The target was a DNA-binding protein from Hyphomicrobiales: MHSVEYVRRRQAAEHLRAKFGVGSPATLAKLATLGGGPIYQKLGRIPVYRFEDLDRWAVAKIGPAQKSSSEMASQSLLNEGTASR

The starting antibody Fv, numbered sequentially along each chain, was: VH: EVQLVQSGAEVKKPGESLKISCKGSGYSFTSSGIGWVRQMPGKGLEWMGIIFPFNSETRYSPSFQGQVTISADKSISTAYLQWSSLKASDTAMYYCARIVLGIGKPAEVIWGQGTMVTVSS VL: DIQMTQSPSTLSASVGDRVTITCRASQSVGNFVAWYQQRPGKAPKLLIYKASNLQSGVPSRFSGSGSGTEFTLTISSLQPDDFATYYCQHIDPLEWHFTFGQGTKVEIK

Predicted starting complex, target first:
């Protein structure tokens, strides 16, 4: 079990894709700048992610059914590997 | 084409060990989880657990924790379900499934053909 | 643990009938429910994911609805291929624990 493991963006994206079918290193980088992405920490200047934080973030984005076009657009952008409204 | 091919039917006696397999093809084996589902004769579907070959993370249903072992060998794109000592109550059909839950996109669920395990004296 | 209770256990119907199957969760599960069809001797087939979304390749006569604790699968006009057993399933996406209902067998009247 690897629940306390930290990984860089490439492996974080592979993890999200294997479980939830979404994510890319570019998307994680944009989210780190814009906000709204998974919690990460830094080892020096290098962003690192815990698998548990990735899972919580992804599940929060699955959320309840949406009825607004902006909510639908946000989920669609996330599925393409980008975060935003 | 994405496929999961399971090992053939087994006829065993109580107390024997068994390891059945689920081989994936047509996709990157580490790009999904492989789940296992039991169906006893004439009964419903029961979730057993899942392995993620990417990092070997394994999750068991509480009813099956300690009763079976789920494992994978990503070098040959194969997941396994095994018993150290079979019981007659292990007689069932066992399915594997490739699973990705999806966010805002369809879930991906592809089933193997099933492996019938019969345990009788 | 979440329990999923289906009703009815068995349903007799004719081709062309509207069929409704209900699934009740023991606690609120949001929209984390799927529906499966299983024909005799075959692997299950995903019909509906996230309570109401039709899986690609599934005929439009199938639909799902509900949220929270009450969920329904509807077949608007039953076809010969639809005589099968149907299962609802709760999905816990953090723990990867799935709970199936006990099944509803749809039989020819």
């Amino acid at each position: 079990m690897h629940s306390v493991e930290y990984v860089r963006r490439r492996q974080a994206a592979e993890h999200l894709r294997a479980k939830f079918g979404v994510g890319s290193p570019a998307t994680l980088a944009k989210l780190a700048t814009l906000g709204g992405g998974p919690i990460y920490q830094k080892l020096g200047r290098i962003p690192v992610y815990r698998f548990e934080d990735l899972d919580r973030w992804a599940v929060a984005k699955i959320g309840p059914a949406q009825k607004s076009s902006s909510e639908m657009a946000s989920q669609s952008l996330l599925n393409e590997g980008t975060a935003s409204r | 084409e994405v496929q999961l091919v399971q090992s053939g039917a087994e006829v065993k006696k109580p107390g024997e060990s068994l390891k059945i397999s689920c081989k994936g093809s047509g996709y990157s084996f580490t790009s999904s989880g492989i789940g296992w589902v039991r169906q006893m004769p004439g009964k419903g579907l029961e979730w057993m657990g899942i392995i993620f070959p990417f990092n070997s993370e394994t999750r068991y249903s509480p009813s099956f924790q300690g009763q079976v072992t789920i494992s994978a060998d990503k070098s040959i794109s194969t997941a396994y379900l095994q018993w150290s000592s079979l019981k007659a109550s292990d007689t069932a059909m066992y399915y594997c499934a490739r699973i990705v839950l999806g966010i805002g996109k369809p879930a991906e669920v592809i089933w193997g053909q099933g492996t019938m395990v019969t345990v009788s004296s | 643990d979440i329990q999923m209770t289906q009703s009815p256990s068995t349903l007799s119907a004719s081709v062309g009938d509207r069929v409704t199957i209900t699934c009740r969760a023991s606690q609120s599960v949001g929209n984390f429910v799927a529906w499966y069809q299983q024909r005799p001797g075959k692997a299950p087939k995903l019909l509906i994911y996230k309570a109401s979304n039709l899986q690609s390749g599934v005929p439009s006569r199938f639909s799902g609805s509900g949220s929270g604790t009450e969920f329904t699968l509807t077949i608007s006009s039953l076809q010969p291929d639809d005589f099968a057993t149907y299962y609802c399933q709760h999905i816990d996406p953090l723990e990867w624990h799935f709970t199936f209902g006990q099944g509803t067998k749809v039989e020819i009247k």

All structures and binding outcomes here were predicted by computation, and none was measured.

In the first trial, binding after heavy Gly104Asn was predicted to improve. The glycine, in CDR-H3, had no steady partner, whereas asparagine packed against target Asn79 and hydrogen-bonded to it. A side chain here probably reached surface that glycine could not. This variant became the reference, the best design so far and the base for further edits.

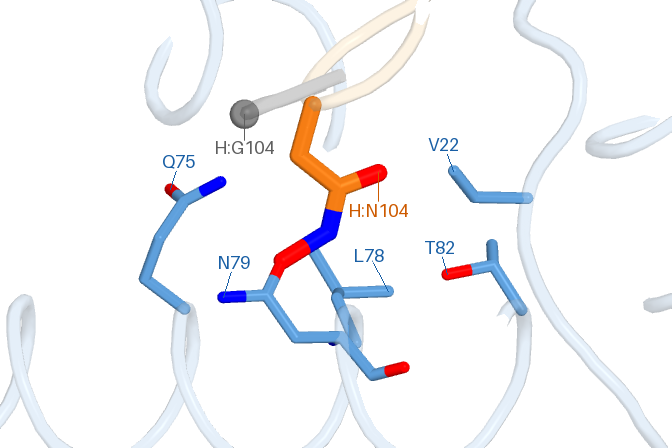
Heavy Gly104Asn, with the old residue gray, the new one orange, and target residues including Gln75 and Asn79 blue. Throughout, dashed lines are the polar contacts of just the one model drawn; the description keeps to bonds found in a majority of the models.

Against the target, the heavy Asn55Asp/Gly102Gln plus light Phe32Tyr form was predicted to perform far worse than the reference. Heavy 102 and its neighbour Ile103 both lost their backbone hydrogen bonds to target Phe20, suggesting that this stretch of CDR-H3 needed glycine's small size or flexibility. Light 32 still lay against target Ile62, and a new bond from light Lys50 to that residue's backbone did not compensate.

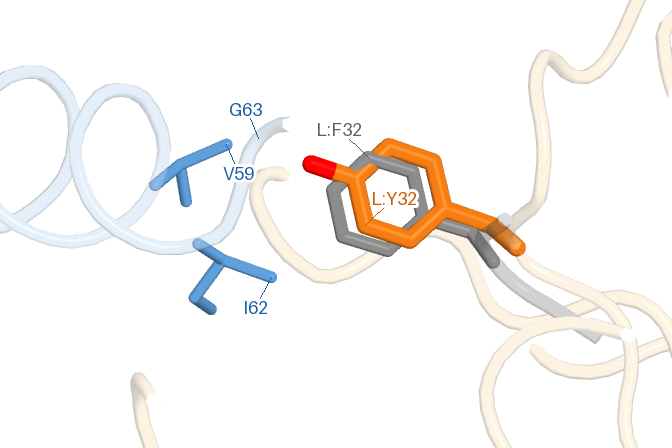
Light Phe32Tyr with target Val59, Ile62 and Gly63.

All told, the heavy Asn55Met/Asn104Phe plus light Gly30Ser/Pro93Leu variant was expected to bind more weakly. Heavy Met55 met target Phe51, and heavy Phe104 left target Asn79 for Val22 and Ile62. Alongside this added hydrophobic contact, the binder shifted, separating heavy Val100 from target Phe20 and breaking the backbone bond between heavy Leu101 and target Lys19. Those losses may have outweighed the gains.

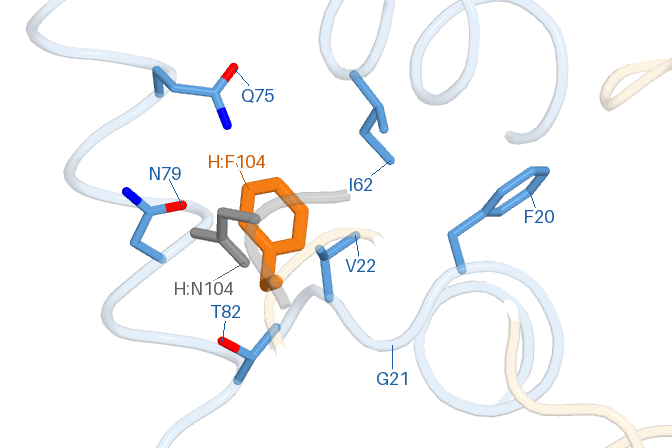
Heavy Asn104Phe with target Val22, Ile62 and Asn79.

The variant with heavy Glu57Arg/Leu101Ile and light Leu94Tyr behaved in the model as a severely compromised binder. Heavy 101 and light 94 kept their partners, but heavy 57, in CDR-H2, traded its salt bridge to target Lys19 for contact with Phe51. Reversing the charge beside a lysine was a plausible cause, although light Trp96 also came away from target Phe20.

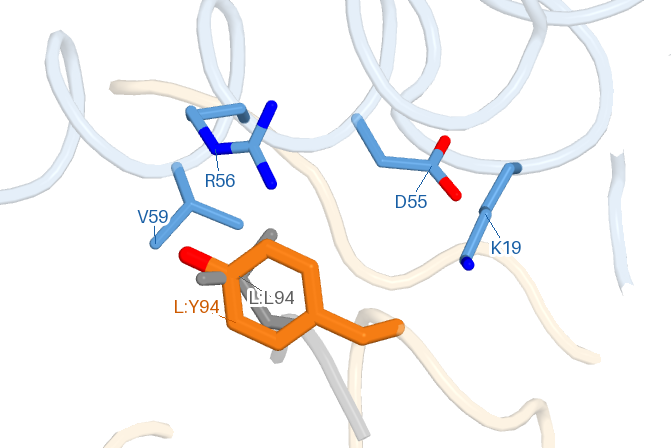
Light Leu94Tyr with target Asp55, Arg56 and Val59.

After heavy Ser28Glu/Phe54Tyr and light Lys50Ile/Leu94Tyr, predicted binding improved. Heavy Glu28 gave CDR-H1 a salt bridge to target Arg17, where serine had no steady contact. Heavy Tyr54, an aromatic ring with an added hydroxyl, hydrogen-bonded to target His15, which phenylalanine had only packed against. In CDR-L2, light Ile50 made a hydrophobic match with target Ile62, which lysine had just grazed. The binder also repositioned, giving heavy Asn104 a backbone bond to target Lys61. All four edits entered the reference, their separate contributions unknown.

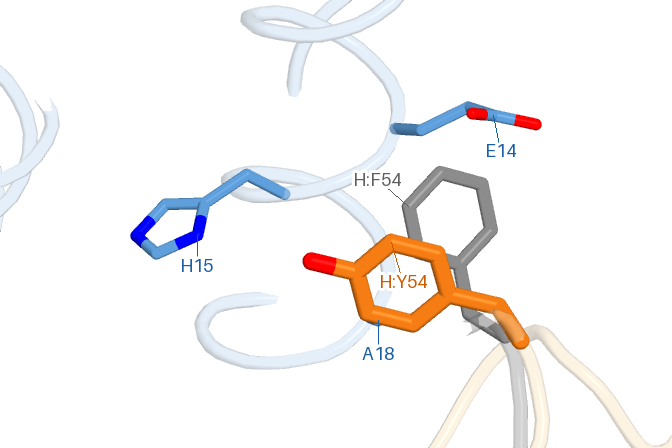
Heavy Phe54Tyr with target Glu14, His15 and Ala18, the old binder laid onto the new pose.

The heavy Glu28Gln/Gly33Arg/Phe52Met/Val100Leu form was computed to perform far worse than the reference. It could not be placed reliably on the target, so its contacts were unknown. Heavy Gly33, Phe52 and Val100 had sat by target Ala18, Lys19 and Phe20 respectively, and larger residues at heavy 33 and 100 may have crowded that segment.

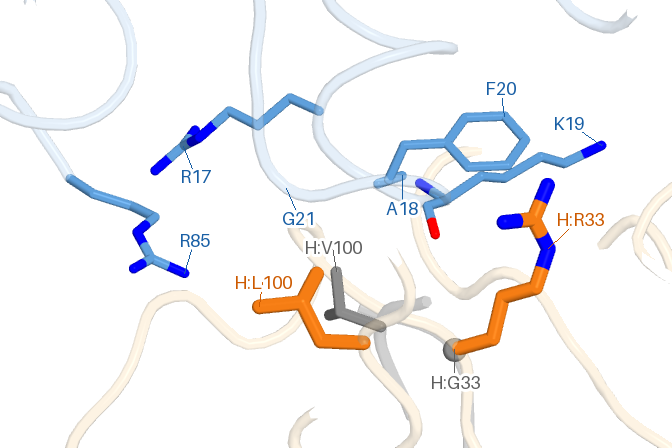
Heavy Gly33Arg/Val100Leu laid onto the earlier design's pose, with target Ala18, Lys19 and Phe20.

Overall, the heavy Glu28Trp/Ile103Phe plus light Ile50Asp/Tyr94Phe variant was predicted to bind much more weakly. Heavy Phe103 reached target Trp57 but gave up isoleucine's packing and backbone bond with Phe20, perhaps because the ring fitted that hydrophobic patch poorly. The salt bridge to target Arg17 also went, and the charged light Asp50 hardly reached target Ile62.

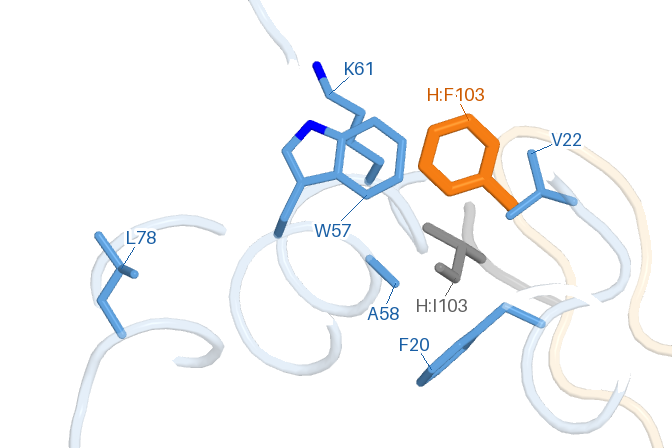
Heavy Ile103Phe with target Phe20, Val22, Trp57 and Ala58.

The variant with heavy Glu28Thr/Asn104Gly and light Ile50Lys behaved as a much poorer binder in the prediction. Returning heavy 104 to glycine removed its bonds to target Lys61 and Gln75 and its packing on Ala65, possibly by loosening the loop. Heavy Thr28 lost the bridge to target Arg17 and the binder moved, though light Lys50 still touched target Ile62.

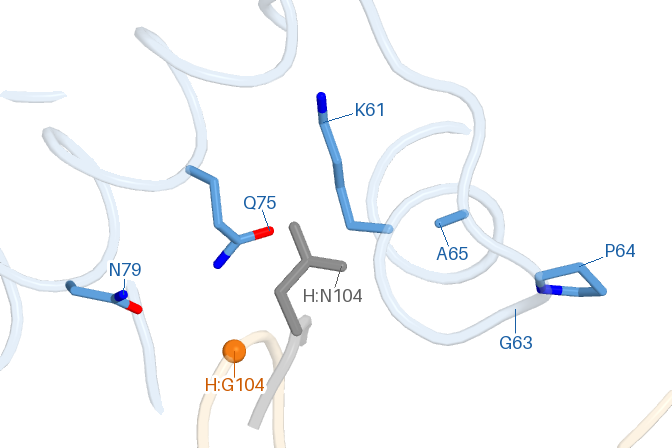
Heavy Asn104Gly with target Lys61, Ala65 and Gln75.

Modelled binding after heavy Glu28Lys/Asn104Asp and light Tyr94Trp remained comparable, so the reference stood. The bridge to target Arg17 was lost again, but heavy Asp104 formed one with target Lys61 and added backbone bonds to Gly63 and Ala65. Light Trp94 kept tyrosine's partners and added target Arg56. Either gains and losses cancelled, or the Arg17 bridge mattered little.

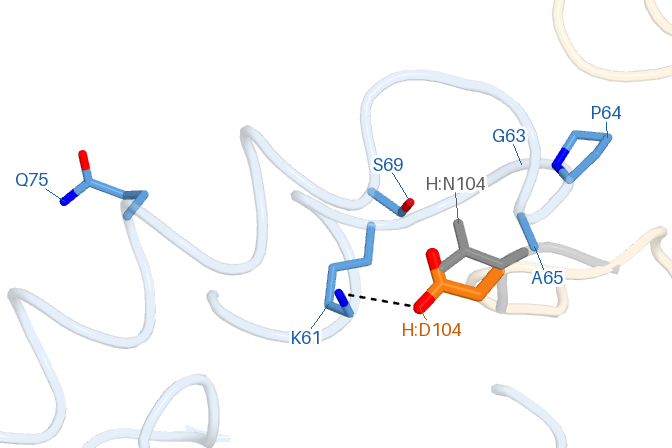
Heavy Asn104Asp with target Lys61, Gly63 and Ala65.

The light His97Asn form was predicted to perform on a par with the reference and was not kept. Neither side chain at this CDR-L3 position made lasting contact with the target, which probably explained the indifference.

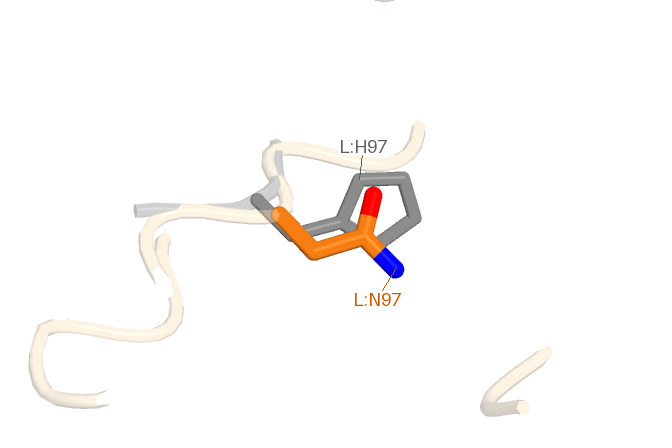
Light His97Asn, with no target residue close enough to draw.

All told, the light Val29Ile variant was expected to bind no differently, and it too was set aside. This CDR-L1 residue stayed off the target in both forms. Elsewhere, heavy Ile103 gained contact with target Ile62, while heavy Asn104 lost contact with target Ala65.

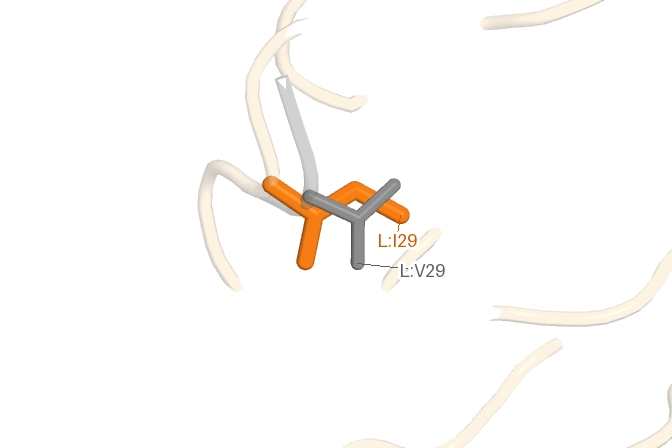
Light Val29Ile, with no target residue within drawing range.

The variant with heavy Lys105Arg/Ala107Pro and light His97Asn behaved in the model as an improved binder. Heavy Lys105 had bonded to the backbone of target Gly21, whereas arginine hydrogen-bonded to target Thr82 and paired its own backbone with that of Gly63. Heavy Ser31 also came against target Arg17. Heavy Pro107 had no steady contact but may have stiffened CDR-H3. Since the light edit had been neutral alone, the heavy pair was the likelier source of the gain. All three were carried forward.

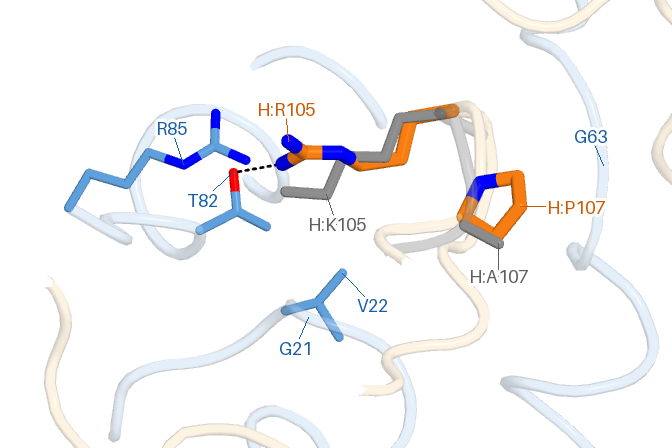
Heavy Lys105Arg/Ala107Pro with target Gly21, Gly63 and Thr82.

After heavy Asn104Asp alone, predicted binding remained comparable to the new reference, which kept its asparagine. Aspartate preserved the backbone bonds to target Lys61 and Gly63, lost contact with Gln75, and formed no salt bridge this time. The backbone seemed to matter more here than the charge.

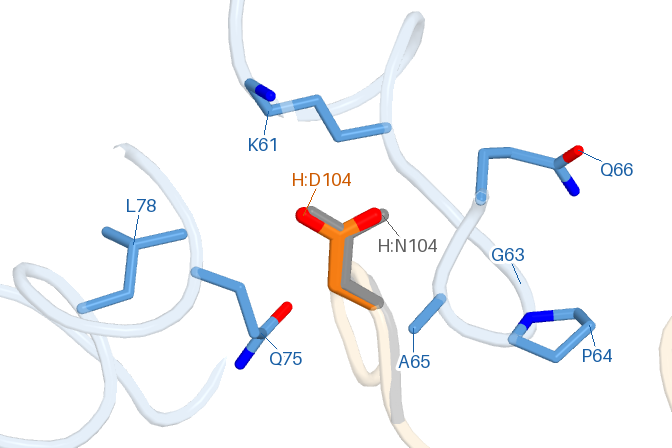
Heavy Asn104Asp with target Lys61, Gly63, Ala65 and Gln75.

Against the target, the heavy Glu28Arg/Tyr54Ser/Arg59Trp plus light Tyr94Phe form was computed to perform worse than the reference. Heavy Tyr54 had covered target Glu14, His15 and Ala18, but the small serine reached only Glu14, and the bridge to target Arg17 disappeared too. Heavy Trp59 removed a positive charge near target Lys19 and touched His2, apparently without making up the difference.

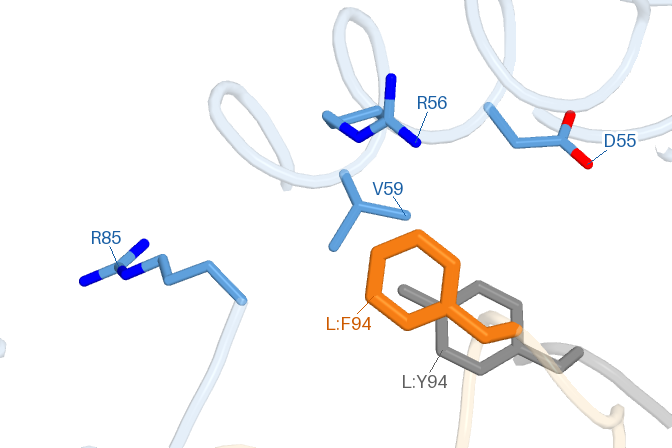
Light Tyr94Phe with target Asp55, Arg56 and Val59.

Taken together, heavy Leu101Arg/Gly102Leu and light Pro93Thr/Tyr94Phe were predicted to weaken binding greatly. No dependable complex emerged, leaving only the old contacts as clues. Heavy Leu101 had rested on target Phe20 and Ile62, and light Pro93 on target Val59 and Ile62. Putting charged or polar groups on that greasy surface, or bulk at heavy 102, could have spoiled the fit.

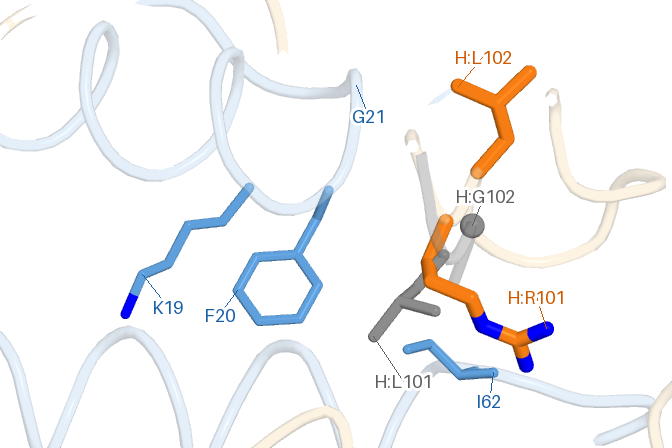
Heavy Leu101Arg/Gly102Leu with target Lys19, Phe20 and Ile62.

Variant heavy Asn104Phe behaved in the prediction as a binder equivalent to the reference and was not adopted. It kept the backbone bonds to target Lys61 and Gly63, added one to Ala65, and spread its packing to Gln66, Glu71, Ser74 and Leu78. The wider contact brought no benefit, again suggesting that this position worked mainly through its backbone.

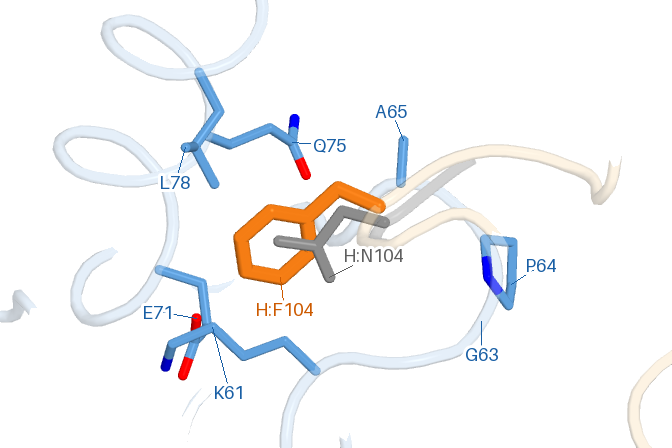
Heavy Asn104Phe with target Lys61, Glu71, Gln75 and Leu78.

Binding after heavy Ser31Thr/Arg105Lys and light Ile50Met/Tyr94Phe was expected to remain comparable, and the reference was unchanged. The conservative swaps at heavy 31 and light 50 and 94 kept their partners. Heavy Lys105 exchanged target Thr82 for Gly21 but held the backbone bond to Gly63, so arginine itself appeared dispensable in this background.

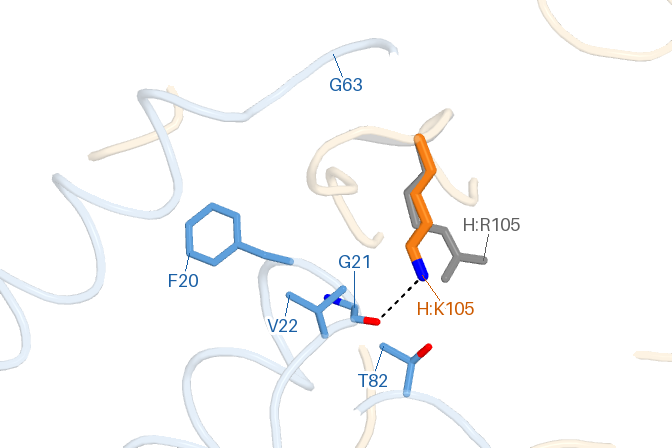
Heavy Arg105Lys with target Gly21, Gly63 and Thr82.

The heavy Val100Asp/Ile103Tyr/Glu108Gln form was predicted to perform worse than the reference. Heavy Asp100 and Tyr103 both lost target Phe20, and the tyrosine also lost target Ile62 and Leu78. A charge and a bulky polar ring probably suited this patch less than aliphatic side chains did. Heavy 108 had only brushed the target, while farther away heavy Tyr54 let go of target His15.

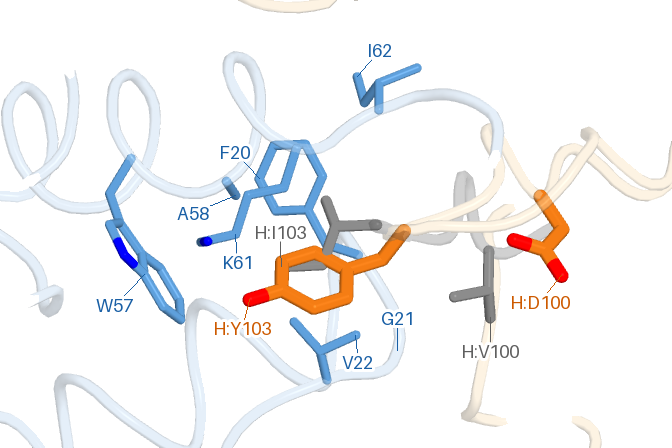
Heavy Val100Asp/Ile103Tyr with target Phe20, Val22, Trp57 and Ile62.

The best design was therefore the one from the twelfth trial, predicted to bind far better than the start. It carried heavy Ser28Glu/Phe54Tyr/Gly104Asn/Lys105Arg/Ala107Pro and light Lys50Ile/Leu94Tyr/His97Asn.

Its sequence was: VH: EVQLVQSGAEVKKPGESLKISCKGSGYEFTSSGIGWVRQMPGKGLEWMGIIFPYNSETRYSPSFQGQVTISADKSISTAYLQWSSLKASDTAMYYCARIVLGINRPPEVIWGQGTMVTVSS VL: DIQMTQSPSTLSASVGDRVTITCRASQSVGNFVAWYQQRPGKAPKLLIYIASNLQSGVPSRFSGSGSGTEFTLTISSLQPDDFATYYCQHIDPYEWNFTFGQGTKVEIK

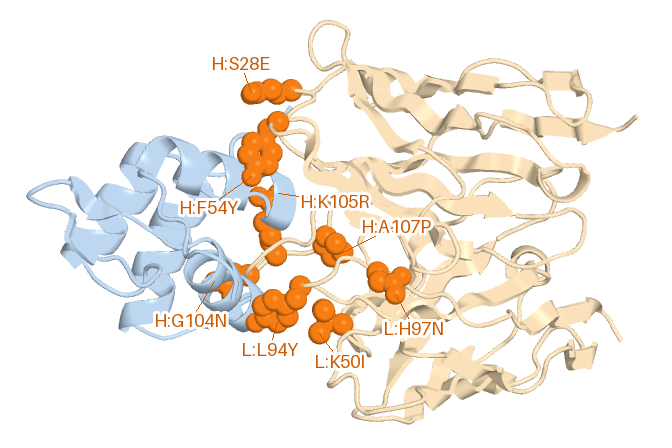
The final complex, with the target pale blue, the binder pale orange, and side chains that differ from the start as orange spheres.

The predictions favored an aliphatic core of heavy Val100, Leu101 and Ile103 on the patch around target Phe20, Val22 and Ile62, with glycine at heavy 102. Heavy 104 and 105 added backbone bonds to target Lys61 and Gly63. In the final background, Asn, Asp or Phe served at 104, and Arg or Lys at 105. The light chain extended the hydrophobic cover, with Phe32, Pro93 and Ile or Met at 50 on target Ile62, an aromatic at 94 on target Val59, and Trp96 on target Phe20.

Along the target helix from Glu14 to Lys19, the favored design paired heavy Tyr54 with His15, heavy Glu57 with Lys19 and, less crucially, heavy Glu28 with Arg17. The predictions disfavored charge or extra bulk at heavy 100 to 103, glycine at heavy 104, a small residue at heavy 54 and a positive one at heavy 57. Apart from glycine at 104, those warnings came from combined edits, so they remained inferences about the individual positions.